How does an antibody grip a surface that is greasy in one place and charged right next door? This site on a bacterial GIY-YIG domain-containing protein combines a strand rich in aromatic residues with a helix bearing tryptophan, leucine and glutamates. A binder has to cover the nonpolar parts while giving partners to any polar groups it takes out of water.

The target sequence: MTRAWVYMLTNRPDGVLYTGMCNADLRRRIWEHREGGGSSFTHKYNCKRLVWFSGFVDVTAAAEQERRMKRWKRVWKVELIEQANPDWRDLYPDISG

The starting antibody Fv: VH: QVQLVQSGAEVKKPGASVKVSCKASGYTDTFDSVNWMRQAPGQGLEWMGWIFPNNGQTKYADKFQGRVTFTLDTSISTAYMELSRLRSDDTAVYYCARNTFPNNYFAYWGQGTLVTVSS VL: DVVMTQSPLSLPVTLGQPASISCRSSQSFSSSRSRNRLHWYLQKPGQSPQLLIYKVSNRASGVPDRFSGSGSGTDFTLKISRVEAEDVGVYYCMQIVRGPYTFGQGTKLEIK

Predicted complex (target, then binder):
């Protein structure tokens, strides 16, 4: 049973990246970012497009992963996104169902 | 070192389905997608699609959309490809491979599974 | 879809001589991004494919330095400086820049 999510948002393909984590419903958390209430960073840079996400059973593992990814070089984040989402599609409709 | 071991060869009649397994042994990265390819006798490689283990997302090549399903059993580190409504031109060796982060290439391939659809 | 076209499809080579395989894509890969996911695989007789070159020009672990890759845009090349007996097999270029991912038709290298 998934208990935490790590995700990345962007403003456009190959755009500004935001890495986040949540313990709650991923759909609700991304909705908050899209409405401008998620964080000052995503509001400032208009990071509303969900381009990557991963589920974790262990909340501590998710927190550790988020901390690691925030320190990654941009190229590594881009490669991770493009492995499953080479076109940088907004994945929000996929989790809204 | 990762090894991918696929299920054994299968002989099927037209109209049947086949389910090929791909079990990983050794270390695997949770971010690596599992990709499926096939190779008809004497022919080149053809990409069928992928499944991403961490969220269950799938992508199927248009040619196989509606006939192929990828699934995972993470408790036994095994991916599955099921192809339905088999035709004689589905006779091929089927391969699984992992798309390895961070360079996004297929470093580890299964040994292949021959599926023969009666001629 | 991106079509990958290899040339030649059959390549008989004398041992010790150079070999060159061309791969052309139907769509240009962006040169402003360092994400040229054009890879080369070798499938030896009776074996699964194995990675030779990734991202146009990087040799995979364990691949001898007689193998090299180059190219940009739509035109890519794999070269073998001196062909050895263990180089026999079918060479495939592959792109994973855009879905669906696609392979070239393959180039069968043989010792004549």
């Amino acid at each position: 049973m998934t208990r935490a999510w790590v995700y990345m948002l962007t403003n456009r393909p190959d755009g500004v990246l935001y890495t986040g984590m949540c313990n709650a419903d991923l759909r609700r958390r991304i909705w908050e970012h899209r409405e401008g209430g998620g964080s000052s960073f995503t509001h400032k840079y208009n990071c509303k497009r969900l381009v990557w996400f991963s589920g974790f059973v262990d909340v501590t593992a998710a927190a550790e992963q988020e901390r690691r990814m925030k320190r990654w070089k941009r190229v590594w984040k881009v490669e991770l996104i493009e492995q499953a989402n080479p076109d940088w599609r907004d994945l929000y409709p996929d989790i809204s169902g | 070192q990762v090894q991918l071991v696929q299920s054994g060869a299968e002989v099927k009649k037209p109209g049947a389905s086949v389910k090929v397994s791909c079990k990983a042994s050794g270390y695997t990265d949770t971010f690596d997608s599992v990709n499926w390819m096939r190779q008809a006798p004497g022919q080149g490689l053809e990409w069928m699609g992928w499944i991403f283990p961490n969220n269950g997302q799938t992508k199927y090549a248009d040619k196989f959309q509606g006939r192929v399903t990828f699934t995972l059993d993470t408790s036994i580190s095994t991916a599955y490809m099921e192809l339905s409504r088999l035709r004689s031109d589905d006779t091929a060796v089927y391969y699984c491979a992992r798309n390895t982060f961070p360079n996004n290439y297929f470093a580890y391939w299964g040994q292949g599974t021959l599926v023969t659809v009666s001629s | 879809d991106v079509v990958m076209t290899q040339s030649p499809l059959s390549l008989p080579v004398t041992l010790g001589q150079p070999a060159s395989i061309s791969c052309r894509s139907s769509q240009s890969f962006s040169s402003s991004r360092s994400r040229n996911r054009l890879h080369w695989y070798l499938q030896k007789p009776g074996q699964s494919p194995q990675l030779l070159i990734y991202k146009v020009s990087n040799r995979a672990s364990g691949v001898p330095d007689r193998f090299s890759g180059s190219g940009s845009g739509t035109d890519f090349t794999l070269k073998i400086s001196r062909v050895e007996a263990e180089d026999v097999g079918v060479y495939y270029c592959m792109q994973i820049v855009r879905g669906p991912y696609t392979f070239g038709q393959g180039t069968k290298l043989e010792i004549k």

Every structure here is computed, and every verdict on binding is a prediction drawn from a modeled interface, with nothing measured. H: and L: mark the binder's heavy and light chains, and unprefixed residues belong to the target. Numbering is sequential along each chain, not by an antibody scheme.

At the start, H:F31 and H:F101 lie against a patch that includes W52, W72, W76 and L80. CDR-H2 meets the strand from F53 to G55, while basic light-chain residues pair with D14, E79 and E82. Each step tests a script-chosen substitution on the incumbent, the best design so far.

Step 1, H:Q57->Y in CDR-H2, is computed to be unfavorable. The glutamine rests against F53, but the tyrosine variant cannot be placed reliably on the target. The larger, stiffer ring may not fit there, though that is a guess.

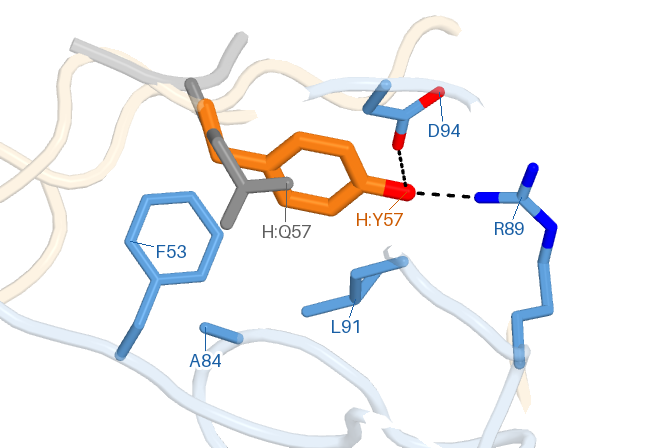
H:Q57->Y near F53, L91 and D94, with the old side chain gray, the new one orange and target residues blue. The close-ups each come from a single predicted structure, whose polar contacts are dashed; some don't hold up in repeat predictions, and the text doesn't count them.

Step 2 tries L:V97->L in CDR-L3 and comes out neutral. Either side chain only grazes P86, and elsewhere L:R37 loses its packing against E82. The starting design remains the incumbent.

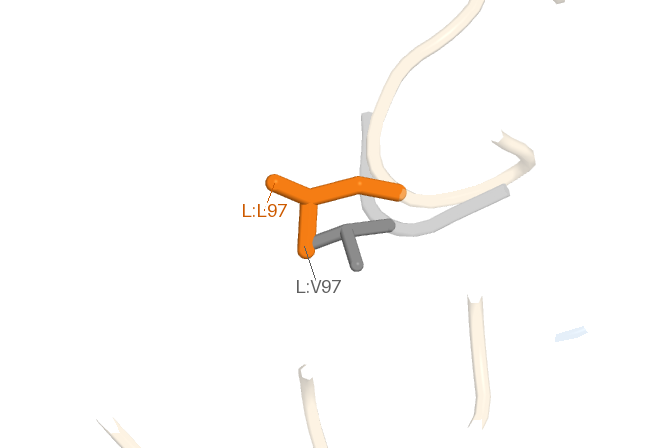
L:V97->L, with no target residue near enough to draw.

In step 3, H:S33->T in CDR-H1 is computed to be favorable and is carried forward. Serine and threonine both just brush Q83, so the contacts do not explain the gain. Threonine's branched side chain may help steady the loop.

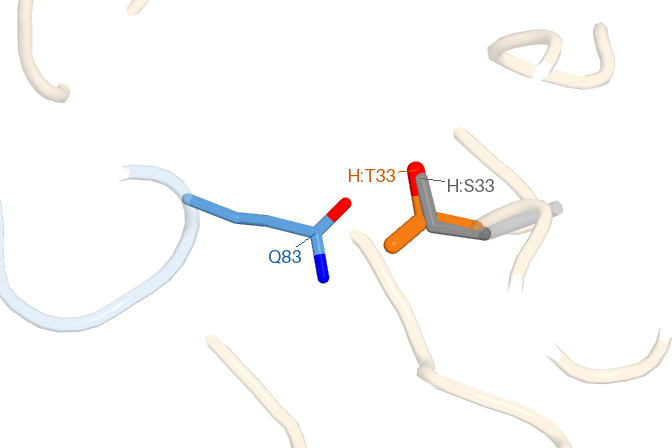
H:S33->T beside Q83, with the old binder laid onto the new pose.

Step 4 makes H:P102->Y in CDR-H3, and the computed result is unfavorable. Tyrosine touches W76 as proline does, but neighboring H:F101 loses contact with E79. Proline restricts the backbone, which may help position that phenylalanine.

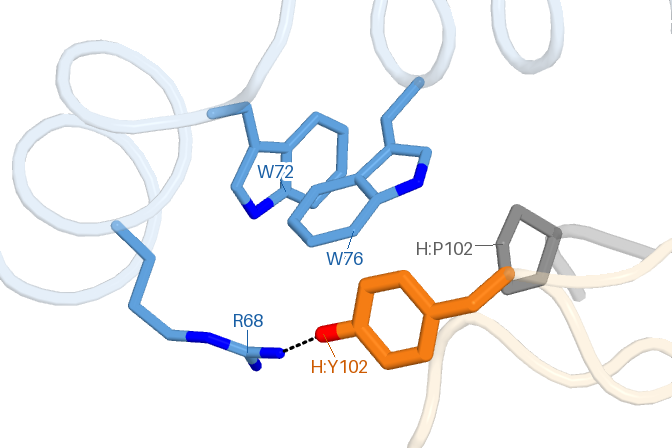
H:P102->Y with R68, W72 and W76.

H:N54->T, step 5, makes little computed difference and is not kept. In the incumbent, this CDR-H2 asparagine hydrogen-bonds to S54 and Q65. Threonine keeps the S54 bond, gives up Q65 and pairs its backbone with that of G55. H:F52 also reaches W52, and H:Q57 reaches L91 and D94, but the exchange appears to be an even one.

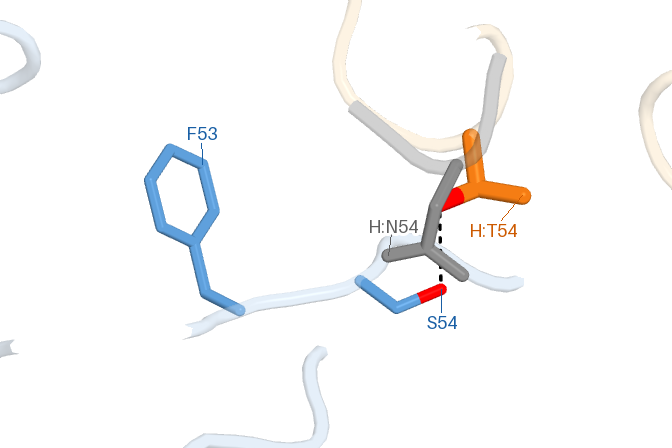
H:N54->T near F53 and S54, with the old binder laid onto the new pose.

Step 6, H:T33->Q, is computed to be strongly unfavorable. Threonine's light touch on Q83 gives way to a complex with no dependable arrangement. Since serine is tolerated and threonine does better, the position probably has room only for a short side chain.

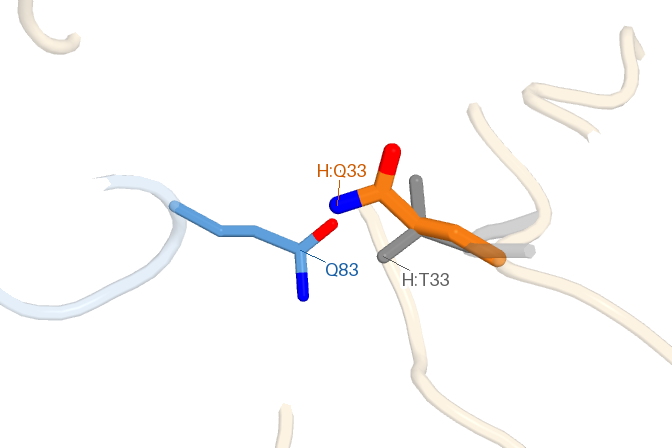
H:T33->Q beside Q83, with the variant laid onto the earlier design's pose.

Step 7 returns to L:V97->L, which is now computed to be favorable and joins the incumbent. Leucine still only skims P86, as valine does. The background differs from step 2 by H:T33 alone, and the contacts offer no reason for the changed verdict.

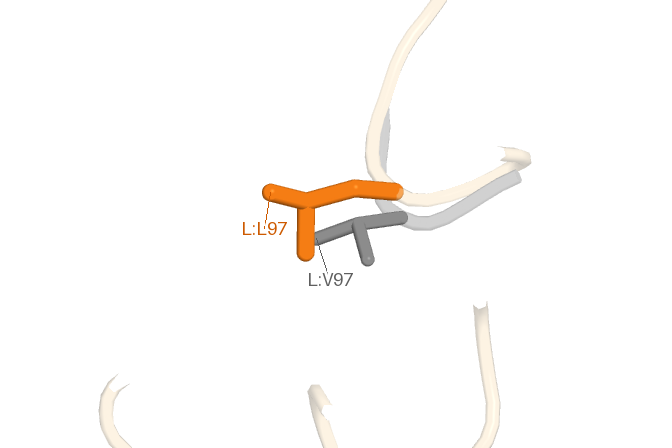
L:V97->L, with no target residue in drawing range.

For step 8, H:N55->D in CDR-H2, the computed effect is favorable, and the substitution stays. Asparagine simply leans on S54, whereas aspartate lies against S54 and G55, hydrogen-bonding to the serine and to the glycine's backbone. A carboxylate is a strong acceptor, which plausibly suits the donors on this strand.

The surroundings shift too. H:N54 trades Q65 for the G55 backbone and F56, and H:F31 gains W52, while H:F52 leaves L80 and H:D29 loses a salt bridge to R68.

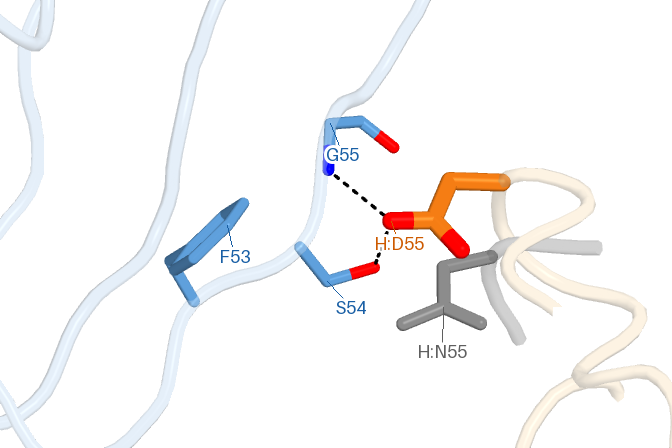
H:N55->D alongside F53, S54 and G55.

Step 9, L:S32->Y in CDR-L1, is computed to be neutral. Serine makes no lasting target contact, and even tyrosine scarcely reaches D14. The ring seems to find little to cover, and serine remains.

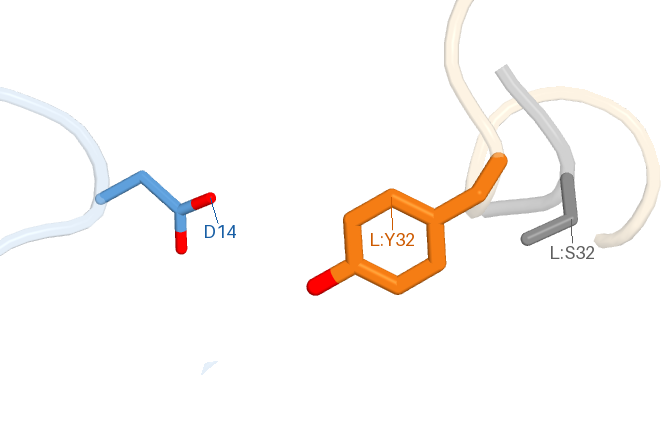
L:S32->Y near D14.

Step 10 brings H:F31->N in CDR-H1, with a strongly unfavorable computed outcome. Phenylalanine nestles among W52, Q65, W72 and L80. Asparagine hydrogen-bonds to Q65 and still touches W72, but loses W52 and L80, while H:N54 loses its bonds to S54 and G55. H:D29 regains R68, yet the new polar contacts apparently cannot replace a ring filling a largely nonpolar hollow.

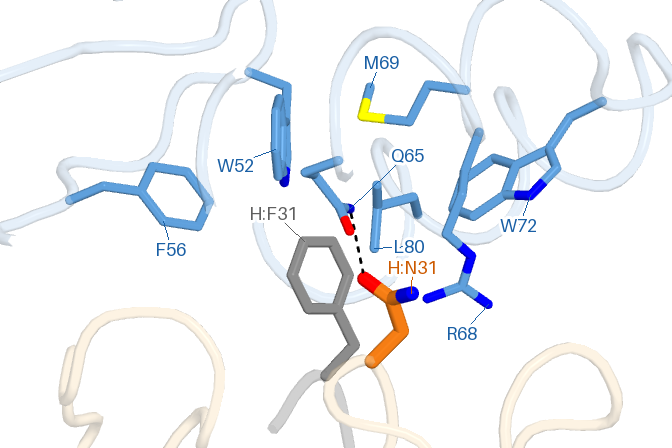
H:F31->N among W52, Q65, W72, L80 and their neighbors.

In step 11, H:T30->I is computed to be unfavorable. This CDR-H1 threonine has no consistent partner on the target, and isoleucine only brushes F56 and Q65. A hydrogen bond to Q83 passes from H:N99 to H:N104. None of this clearly accounts for the decline.

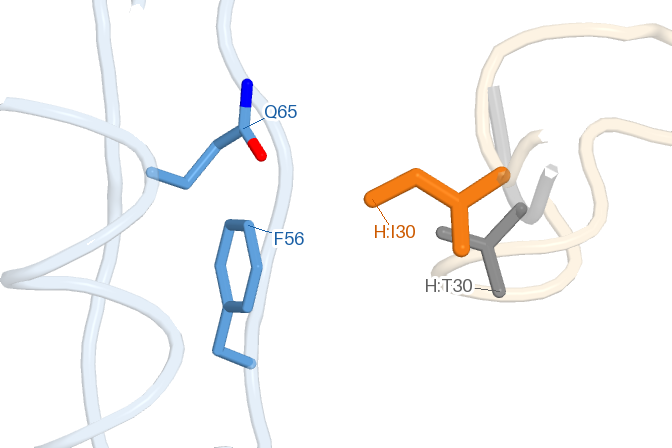
H:T30->I near F56 and Q65.

Step 12, H:F106->L in CDR-H3, is computed to be favorable and gives a new incumbent. Neither residue holds a contact with the target, so the effect is probably indirect, perhaps through the way the loop's base settles. H:N104 gains packing against E79, although H:N99 loses its Q83 hydrogen bond and L:R33 its packing against E82.

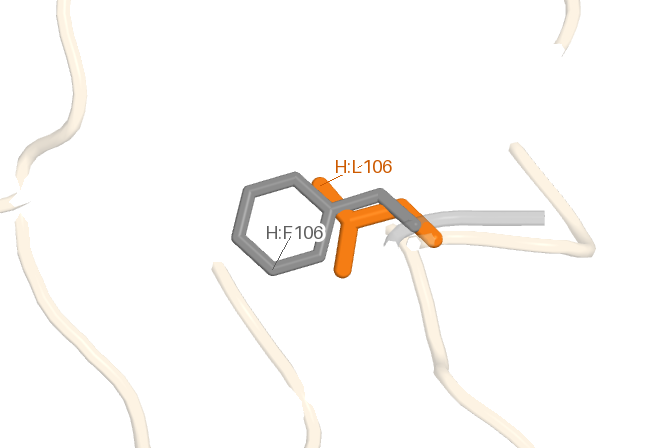
H:F106->L, with no target residue close enough to show.

With L:R37->H in CDR-L1, step 13 leaves the prediction about level. Arginine forms salt bridges with E79 and E82, while histidine sits against E79 and hydrogen-bonds to it. A polar contact may therefore suffice here without a full charge, though the incumbent keeps arginine.

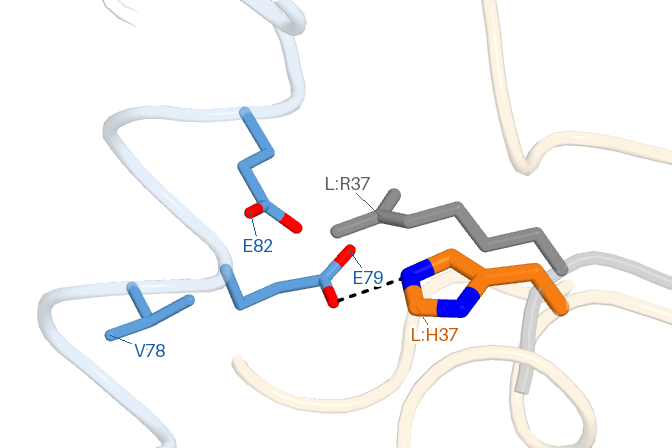
L:R37->H with V78, E79 and E82.

Step 14 tests H:P102->S, which is computed to be strongly unfavorable. Serine preserves the W76 contact, but H:N104 loses both its hydrogen bond and its packing with E79, and H:F52 loses W52. A large replacement and a small one have now both reached W76 and fared worse, suggesting that proline's value lies in shaping CDR-H3.

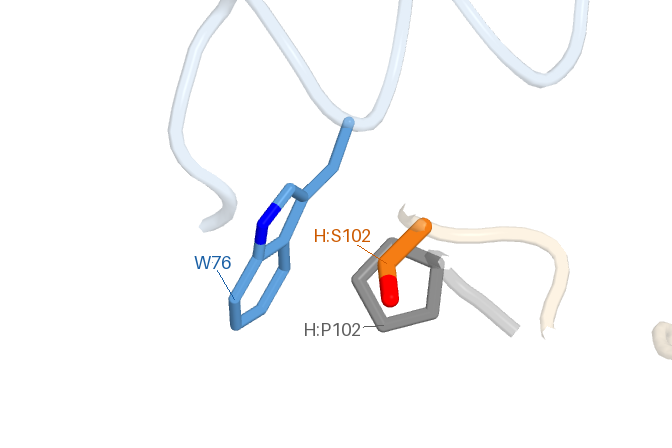
H:P102->S beside W76.

Step 15 repeats H:F31->N, now with H:L106 present, and the computed outcome is unfavorable. Asparagine again bonds to Q65 and keeps W72 while giving up W52 and L80. H:D29 recovers R68, but H:N54 and H:D55 both lose hold of G55. The ring may thus also help keep CDR-H2 seated on the strand.

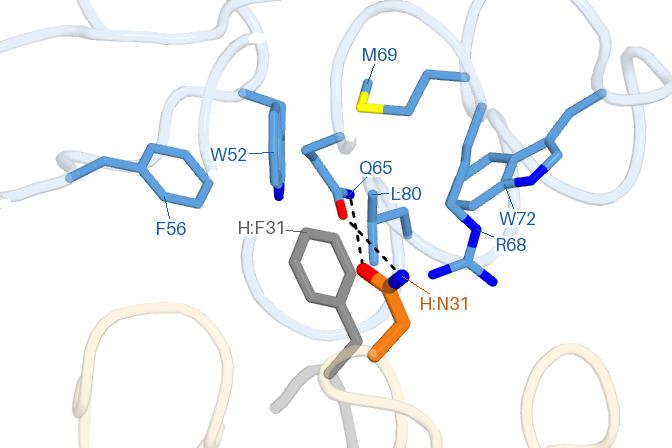
H:F31->N with surrounding target residues including W52, Q65, W72 and L80.

L:R33->S in CDR-L1, step 16, is computed to be unfavorable. Arginine forms salt bridges with D14 and E82 and lies against V78, whereas serine makes no steady contact. L:R35 picks up D14, but that seems insufficient to replace the lost reach and charge.

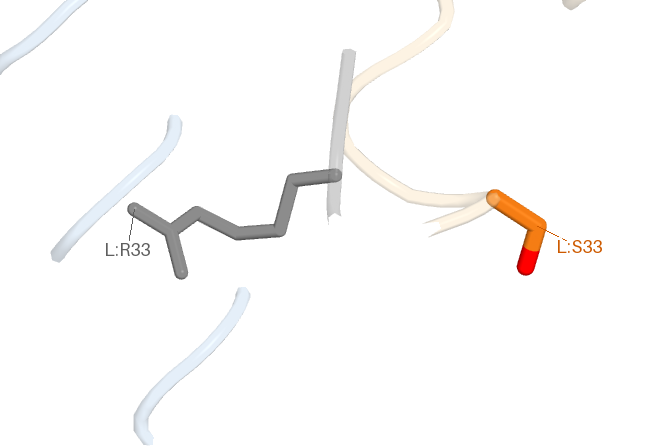
L:R33->S, with the old binder laid onto the new pose and no target residue near enough to draw.

In step 17, the computed effect of L:F29->L is unfavorable. Neither side chain engages the target from this CDR-L1 position, but L:R33 shifts its packing from V78 to D14, and H:N104 no longer packs against E79. H:F31 gains F56 and H:N99 regains Q83, with no net benefit. The phenylalanine may support the loop from within.

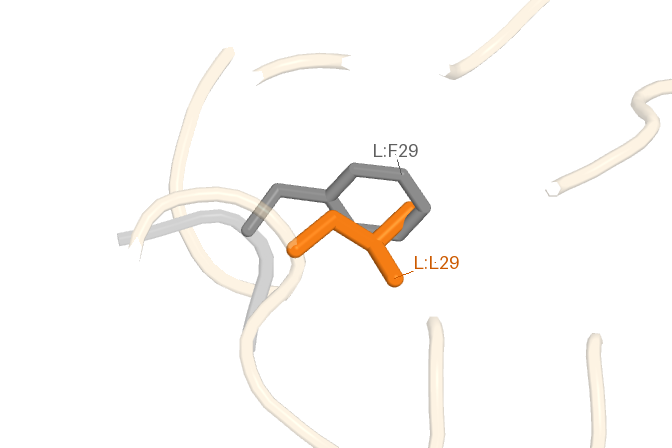
L:F29->L, with no target residue within drawing distance.

Step 18, H:K59->W in CDR-H2, is computed to be strongly unfavorable. Both residues touch A84, but with tryptophan present H:W50 loses A84, and both H:F31 and H:F52 lose W52. The bulky indole probably disturbs the fit of the other aromatic side chains.

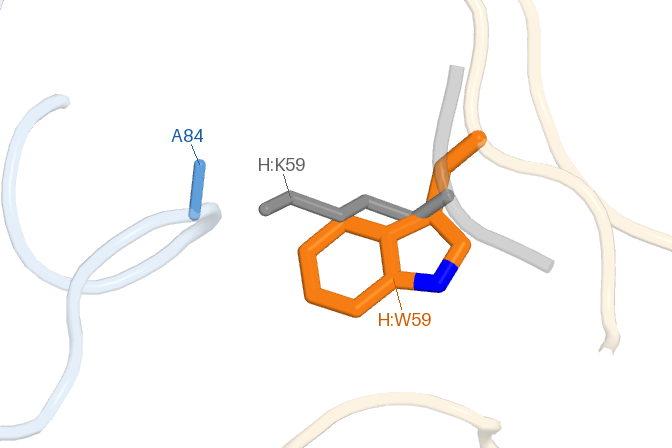
H:K59->W beside A84.

The best design overall is the incumbent from step 12, carrying H:S33->T/H:N55->D/H:F106->L/L:V97->L. It is computed to be far more favorable than the start, and its interface is modeled with confidence.

Its sequence: VH: QVQLVQSGAEVKKPGASVKVSCKASGYTDTFDTVNWMRQAPGQGLEWMGWIFPNDGQTKYADKFQGRVTFTLDTSISTAYMELSRLRSDDTAVYYCARNTFPNNYLAYWGQGTLVTVSS VL: DVVMTQSPLSLPVTLGQPASISCRSSQSFSSSRSRNRLHWYLQKPGQSPQLLIYKVSNRASGVPDRFSGSGSGTDFTLKISRVEAEDVGVYYCMQILRGPYTFGQGTKLEIK

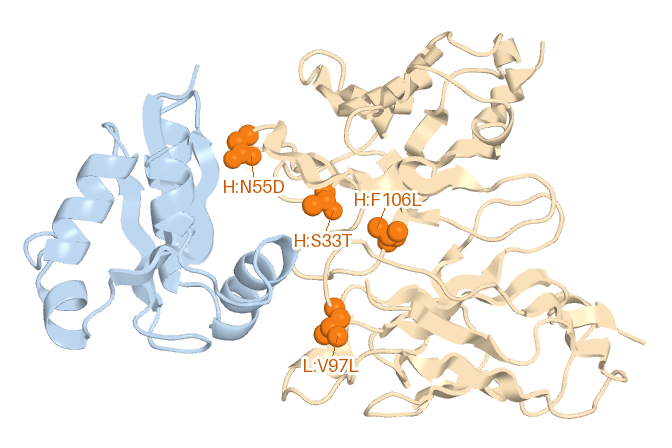
The whole final complex, with the target pale blue, the binder pale orange and side chains that differ from the start as orange spheres.

Against this target, the predictions favor aromatic rings over the nonpolar patch. H:F31 spans W52, W72 and L80, and replacing it with asparagine is unfavorable in both backgrounds tested. H:F52 and H:F101 share the patch, and H:W50 covers Q83 and A84, although none of these three is varied. Along the strand, the models favor short hydrogen-bonding side chains: aspartate at H:55, and asparagine or threonine at H:54.

The acidic side is predicted to prefer a long, positive side chain at L:33, reaching D14 and E82, while L:37 accepts arginine or histidine. H:N104 bonds to E79 and L:R98 pairs with D87, both also unvaried. Residues with little or no target contact matter as well, with the predictions favoring threonine at H:30 and H:33, leucine at H:106, phenylalanine at L:29 and, less consistently, leucine at L:97. They argue against replacing the proline at H:102, placing a long side chain at H:33, or adding bulky rings at H:57 and H:59.